Scientist: The target is ClpS from Gloeobacter, the adapter protein of the ATP-dependent Clp protease. Its sequence is: MSTETLERKSVQRKPMPLYKVLLHNDDHTPMNYVIEVLMKTIPKMQPSKARKIMLEAHNGGVAVVIVCALEHAEFYSESLNRHNLTSTYEPDC

The starting nanobody, numbered sequentially along its chain, is: QVQLQESGGGLVQAGGSLRLSCAASGSDLSDYAVGWYRQAPGKQREFVAISNDDYAYYAGSVKGRFTISRDNAKNTVYLQMNSLEPEDTAVYYCNVLDGEREYWGQGTQVTVSA

Predicted starting complex, target first:
Amino acid sequence: MSTETLERKSVQRKPMPLYKVLLHNDDHTPMNYVIEVLMKTIPKMQPSKARKIMLEAHNGGVAVVIVCALEHAEFYSESLNRHNLTSTYEPDC
Amino acid sequence: QVQLQESGGGLVQAGGSLRLSCAASGSDLSDYAVGWYRQAPGKQREFVAISNDDYAYYAGSVKGRFTISRDNAKNTVYLQMNSLEPEDTAVYYCNVLDGEREYWGQGTQVTVSA
Repeated sequence: MSTETLERKSVQRKPMPLYKVLLHNDDHTPMNYVIEVLMKTIPKMQPSKARKIMLEAHNGGVAVVIVCALEHAEFYSESLNRHNLTSTYEPDC
Repeated sequence: QVQLQESGGGLVQAGGSLRLSCAASGSDLSDYAVGWYRQAPGKQREFVAISNDDYAYYAGSVKGRFTISRDNAKNTVYLQMNSLEPEDTAVYYCNVLDGEREYWGQGTQVTVSA
């Protein structure tokens, strides 16, 4: 019944609302720690990208960490906050 | 790239338990948050749970009854479902997000009889 055809193995996109996970600047948090948490929390996060995100938040007040479906965005934002970073999520419009 | 296969579904009496498995190939699940979703006939797909190696988050309707866990050596994520109720009847899917791409398994049917 719900046998997905072989074609779904590659892609399919039902429009799903996407959300930005944001990292906000926090002058009290060491930069290397921010990088470590990003790499621990965000899938496939590379050190160079984590540093770029950290610097963007530091210099501009906020950076986009990842764009994903709502429940993933909630999960990542909560995980970042559990590690004492300041994170929110909002619709990607 | 990532291929996911759910298993462990079946028919169970209300109050019973099942453990679902989500086995992956083509990529190492330790690098991902893995989500579980379910879809009952005539309803929209519903979030159930998500976890990485550090933290797990559950939908309110299953919190306290369902537990997600991992065996990275087998590249498999489990959903332990306890105290099952007829309203838990659905096809259960696991998924991962790799960049902007979502990967879904084929689903496993769970049926809870009164």

Which site are we looking at?

Colleague: A helix spanning target Glu71 to His83, with a neighbouring strand and loops. All structures and binding changes here come from a model's predictions, not from measurements.

Scientist: The starting design, our first parent sequence, has no reliable placement on ClpS, so its contacts are unknown. Should I expect N52H+D98G, in CDR2 and CDR3, to leave binding intact or change it?

Colleague: Expect a change for the worse. The variant also lacks a dependable pose, so contacts cannot explain why.

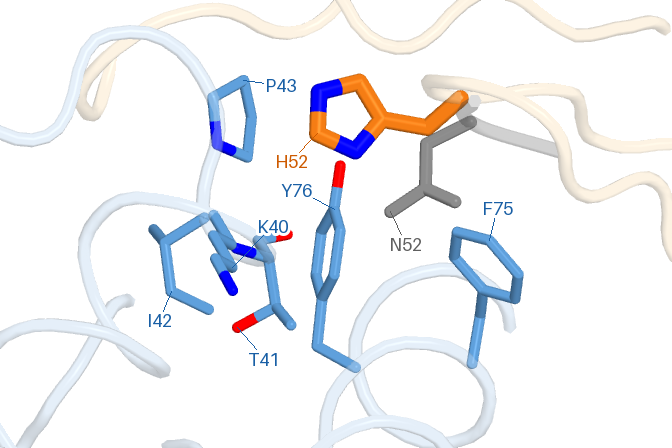
N52H near target Thr41, Pro43, Phe75 and Tyr76, with the old side chain gray, the new one orange and target residues blue. These views use one predicted model apiece and draw its polar contacts as dashes; only those that persist from model to model count as bonds in the text.

Scientist: Suppose CDR2 carried Y55R. Would this be a poorer binder?

Colleague: No, it is predicted to be about as good. Trading the ring for a positive charge leaves the placement unresolved, and the edit is dropped.

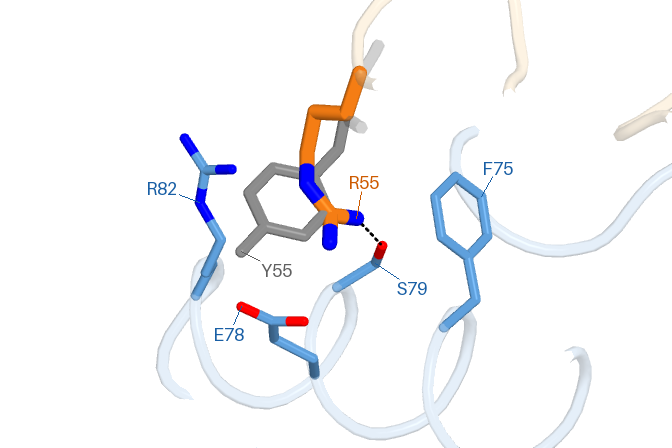
Y55R with target Phe75, Glu78, Ser79 and Arg82.

Scientist: Does S27Q+D31E+A33F, enlarging three CDR1 side chains, give better affinity than the parent sequence has?

Colleague: No, poorer predicted affinity. With no trustworthy pose and three simultaneous edits, the cause is unclear.

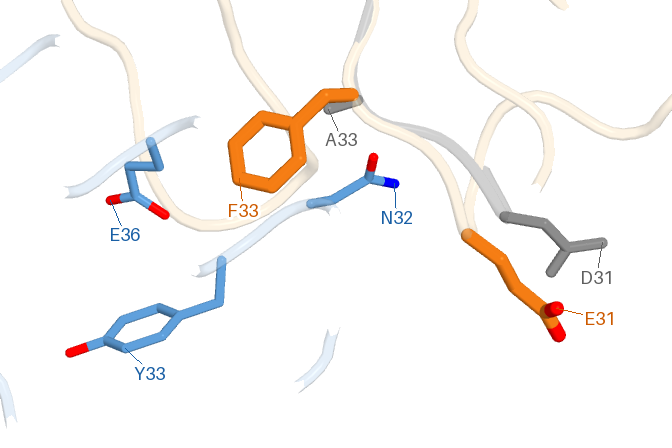
A33F and D31E with target Asn32, Tyr33 and Glu36, the old binder overlaid on the new pose.

Scientist: I need a binder at least as good as the parent sequence. Does Y55F, which removes only a hydroxyl, clear that bar?

Colleague: Yes, it is predicted to surpass it, and becomes the parent sequence. A definite pose emerges, with binder Phe55 against target Phe75, Glu78, Ser79 and Arg82. The hydroxyl may be costly to bury there.

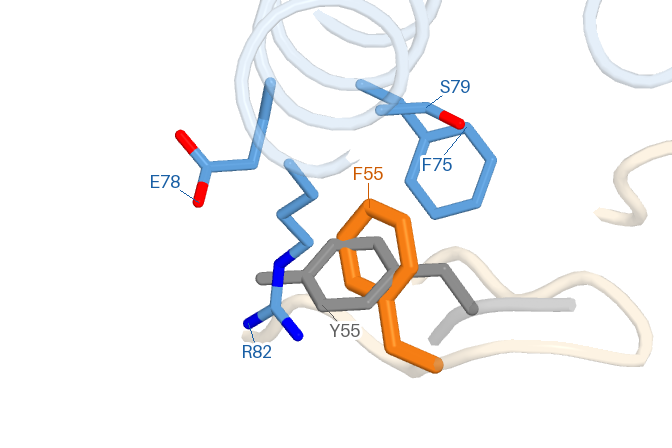
Y55F with target Phe75, Glu78, Ser79 and Arg82.

Scientist: In CDR2, Ser51 grazes target Phe75, and Tyr57 grazes target Glu74 and Phe75. Should S51K+Y57E leave binding intact?

Colleague: Predicted binding becomes far worse, and the pose is no longer reliable. Lysine may crowd the target's ring, or glutamate may be repelled by its acidic side chains.

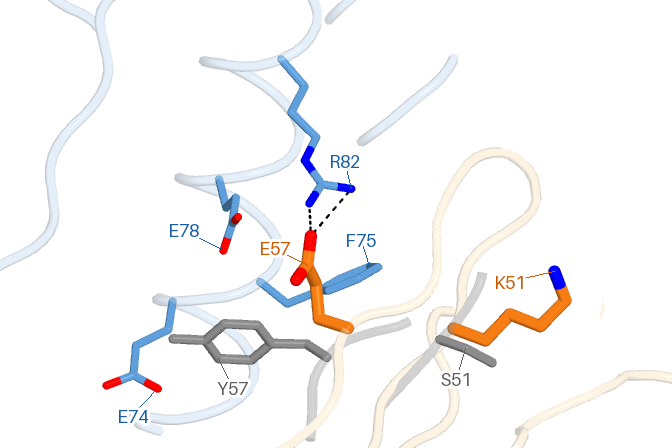
S51K+Y57E with target Glu74, Phe75, Glu78 and Arg82.

Scientist: CDR1's Tyr32 rests on target Pro43 and Lys44, hydrogen bonding to the lysine. Would Y32F make a poorer binder?

Colleague: No, about as good in the model, so the parent sequence stays. The ring still meets target Lys44, suggesting the lost hydrogen bond matters little.

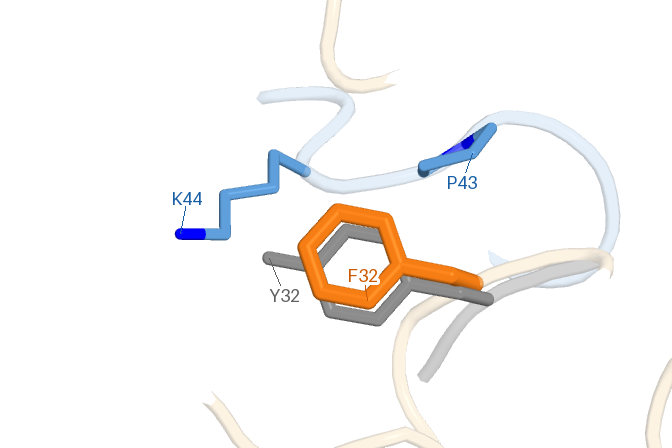
Y32F with target Pro43 and Lys44.

Scientist: CDR2's Asp54 only brushes target His83. Does D54T improve affinity?

Colleague: No, predicted affinity is far poorer, and the placement becomes uncertain. So light a contact hardly explains that; perhaps aspartate supports a loop turn that branched threonine disfavors.

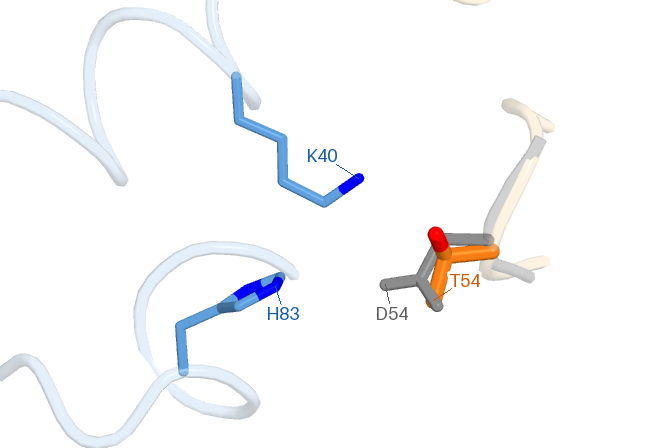
D54T with target Lys40 and His83, the variant overlaid on the earlier pose.

Scientist: CDR3's Asp98 just reaches target Lys44. Is the D98Q variant at least as good as the parent sequence?

Colleague: No, it is predicted to fall far short, with no settled pose. Losing the negative charge near that lysine may be responsible.

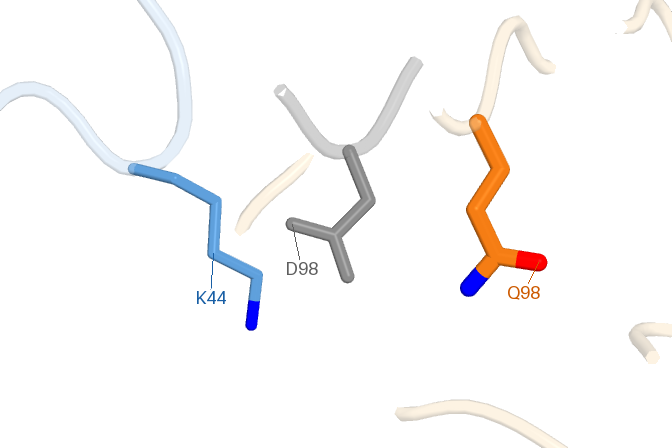
D98Q with target Lys44.

Scientist: CDR1's Asp31 lightly touches target Pro43. Should I expect D31F to change binding?

Colleague: Expect it to stay intact. The ring only skims that proline, probably burying little surface. Binder Asp98 gains a salt bridge to target Lys44, but without net benefit, and the edit is not kept.

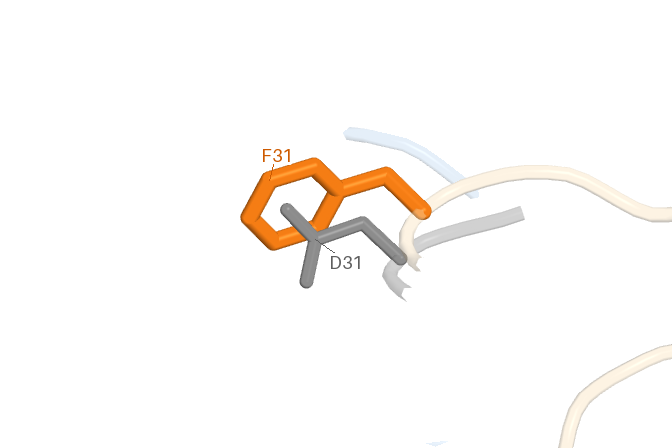
D31F, with no target residue close enough to draw.

Scientist: Binder Phe55 lies against target Phe75, Glu78, Ser79 and Arg82. Suppose F55G removed its side chain. Would binding be poorer?

Colleague: No, it is predicted to be better, making this the parent sequence. Glycine scarcely contacts target Phe75 and Arg82, but the pose shifts. Binder Asp54 gains a salt bridge to target Arg82 and a hydrogen bond to His83, while binder Asn52 bonds to the backbone of target Thr41. A smaller, more flexible residue may let its neighbours reach these partners.

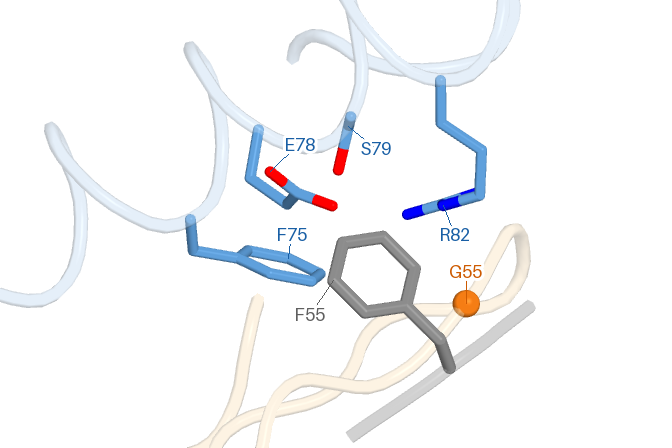
F55G with target Phe75, Glu78, Ser79 and Arg82.

Scientist: Binder Tyr57 now sits on target Phe75 and Glu78, and CDR3's Leu97 on target Met16, Cys68, Ala69 and His72. Does Y57R+L97A give better affinity?

Colleague: Yes, far better predicted affinity, and both edits carry forward. Binder Arg57 forms salt bridges with target Glu74 and Glu78, while Ala97 grazes target Pro43, His72 and Tyr76. The nanobody shifts, gaining a backbone hydrogen bond from its Asp31 to target Lys44, but losing its Asn52 bond, an Asp98 salt bridge and Glu100's contact with target Leu18. Charge matching and reduced bulk could both help; their shares cannot be separated.

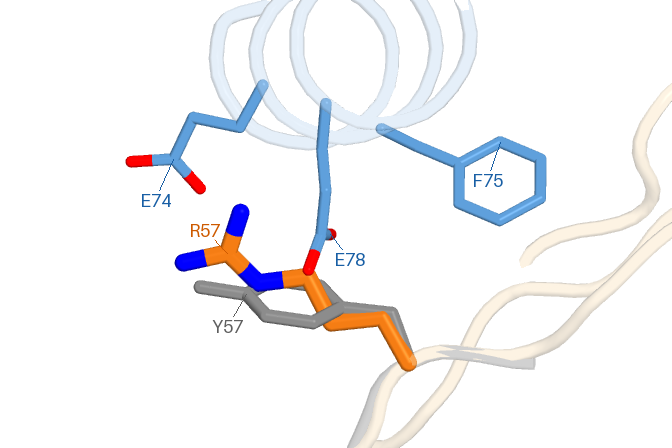
Y57R with target Glu74, Phe75 and Glu78, the old binder overlaid on the new pose.

Scientist: CDR3's Glu100 now has no lasting target contact. Does E100I at least equal the parent sequence?

Colleague: Yes, it matches it in the prediction, without replacing it. Isoleucine finds no consistent partner either, which probably explains the tie.

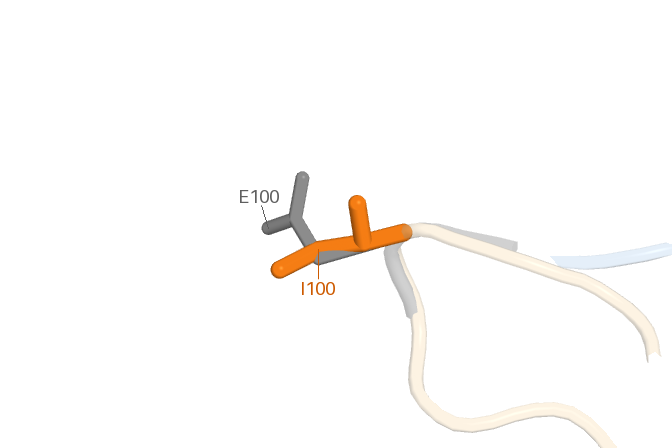
E100I, with no target residue near enough to show.

Scientist: Binder Asp31 holds target Lys44, Asp54 engages target Lys40, Arg82 and His83, and Gly55 skims target Phe75 and Arg82. Should D31N+D54E+G55D leave binding intact or change it?

Colleague: Predicted binding changes for the worse. In a shifted pose, binder Asp55 lies against target Phe75 and takes over the Arg82 salt bridge, but binder Asn31 and Glu54 make only glancing contacts. Binder Asn95 also loses its hydrogen bond to target His72. The losses seem to outweigh the new contacts.

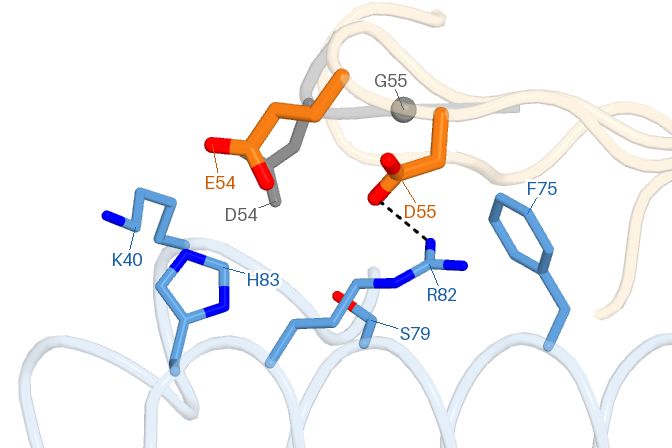
D54E and G55D with target Lys40, Phe75, Ser79, Arg82 and His83.

Scientist: CDR1's Ala33 nestles against target Phe75 and Tyr76. Would A33H make a poorer binder?

Colleague: Yes, a far poorer one by prediction, with no credible pose. There is probably no room for histidine against those rings.

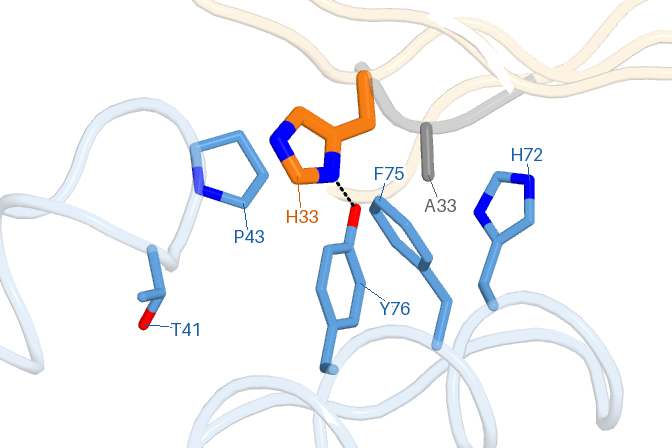
A33H with target Thr41, Pro43, His72, Phe75 and Tyr76.

Scientist: CDR2's Ile50 presses on target His72 and Phe75. Does I50Q give better affinity?

Colleague: No, poorer computed affinity. Glutamine hydrogen bonds to target His72 and the Glu71 backbone, but the pose moves and CDR1 lets go of target Lys44. Polar bonds apparently cannot replace a hydrophobic fit here.

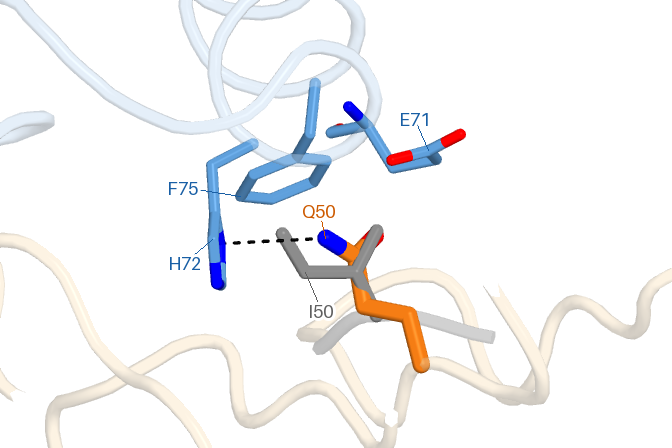
I50Q with target Glu71, His72 and Phe75.

Scientist: Binder Asp98 now brushes target Pro43, Lys44 and Ile66. Does D98I clear the bar set by the parent sequence?

Colleague: No, its predicted binding falls short. Isoleucine makes no stable contact, and the pose shifts. Binder Asp31 trades its backbone bond to target Lys44 for a salt bridge, and framework Tyr37 loses its hydrogen bond to target Glu71. As with D98Q, removing the charge may be the problem.

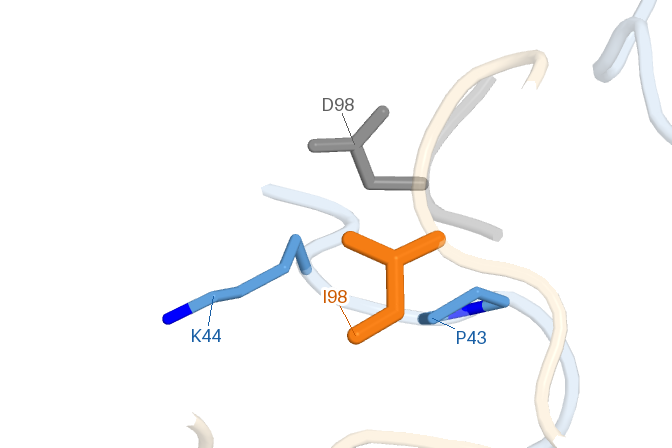
D98I with target Pro43 and Lys44.

Scientist: Binder Gly55 and Asp98 touch the target only lightly, and Glu100 has no regular partner. Should I expect G55F+D98E+E100I to change binding?

Colleague: Expect a change for the better, giving a new parent sequence. Binder Phe55 again covers target Phe75, Glu78, Ser79 and Arg82. Binder Glu98 leans on target Lys44, which CDR1 releases. Binder Ile100 meets target Leu18 and Val67, with a backbone-to-backbone hydrogen bond to the valine. Since E100I alone is neutral and glycine beats phenylalanine in an earlier background, these edits probably depend on their context.

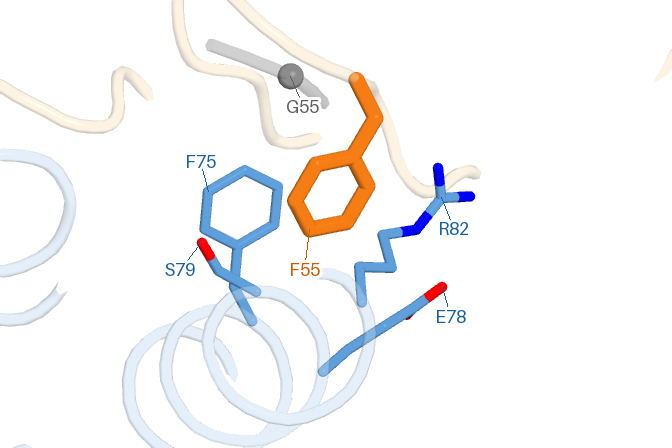
G55F with target Phe75, Glu78, Ser79 and Arg82.

Scientist: Binder Tyr32 rests on target Pro43, Phe55 covers the helix, and Arg57 pairs with target Glu74 and Glu78. Suppose Y32V+F55A+R57V were present. Would binding be poorer?

Colleague: Yes, far poorer in the model, with no convincing placement. Removing two rings and a paired charge probably strips away too much interface, though no single edit can be blamed.

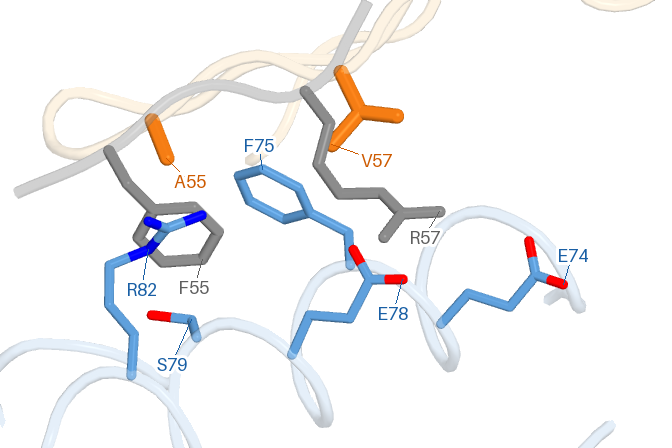
F55A and R57V with target Glu74, Phe75, Glu78, Ser79 and Arg82.

Scientist: Which design is best overall?

Colleague: The one carrying Y55F+Y57R+L97A+D98E+E100I, predicted to bind far better than the start, with a confidently modelled interface: QVQLQESGGGLVQAGGSLRLSCAASGSDLSDYAVGWYRQAPGKQREFVAISNDDFARYAGSVKGRFTISRDNAKNTVYLQMNSLEPEDTAVYYCNVAEGIREYWGQGTQVTVSA

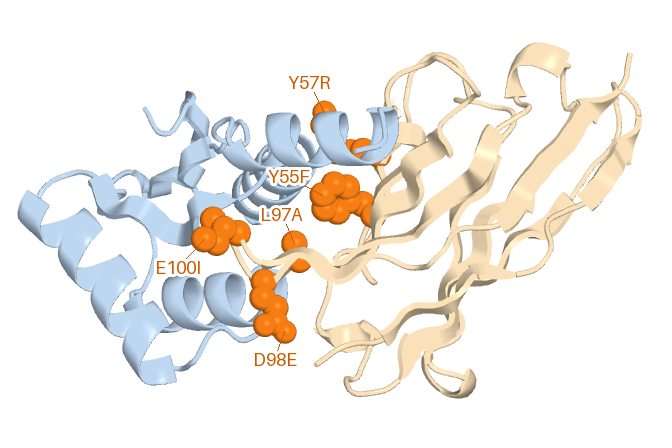
The final complex, with the target pale blue, the binder pale orange and side chains that differ from the start as orange spheres.

Scientist: So what does this target want from a binder?

Colleague: The predictions favor surrounding target Phe75 with binder Ala33, Ile50, Asn52, Phe55 and Arg57. They suggest keeping position 33 small, 50 hydrophobic and 57 positive, facing target Glu74 and Glu78. Position 55 suits phenylalanine or glycine, depending on context.

Further along the site, binder Tyr37 and Phe47 hold target Glu71, while binder Asn95 and a small Ala97 meet target His72. An acidic residue at 98 is favored beside target Lys44, and a hydrophobic one at 100 can reach target Leu18 and Val67.

The predictions argue against bulk at 33, a polar residue at 50, replacing binder Asp54, or neutralizing position 98.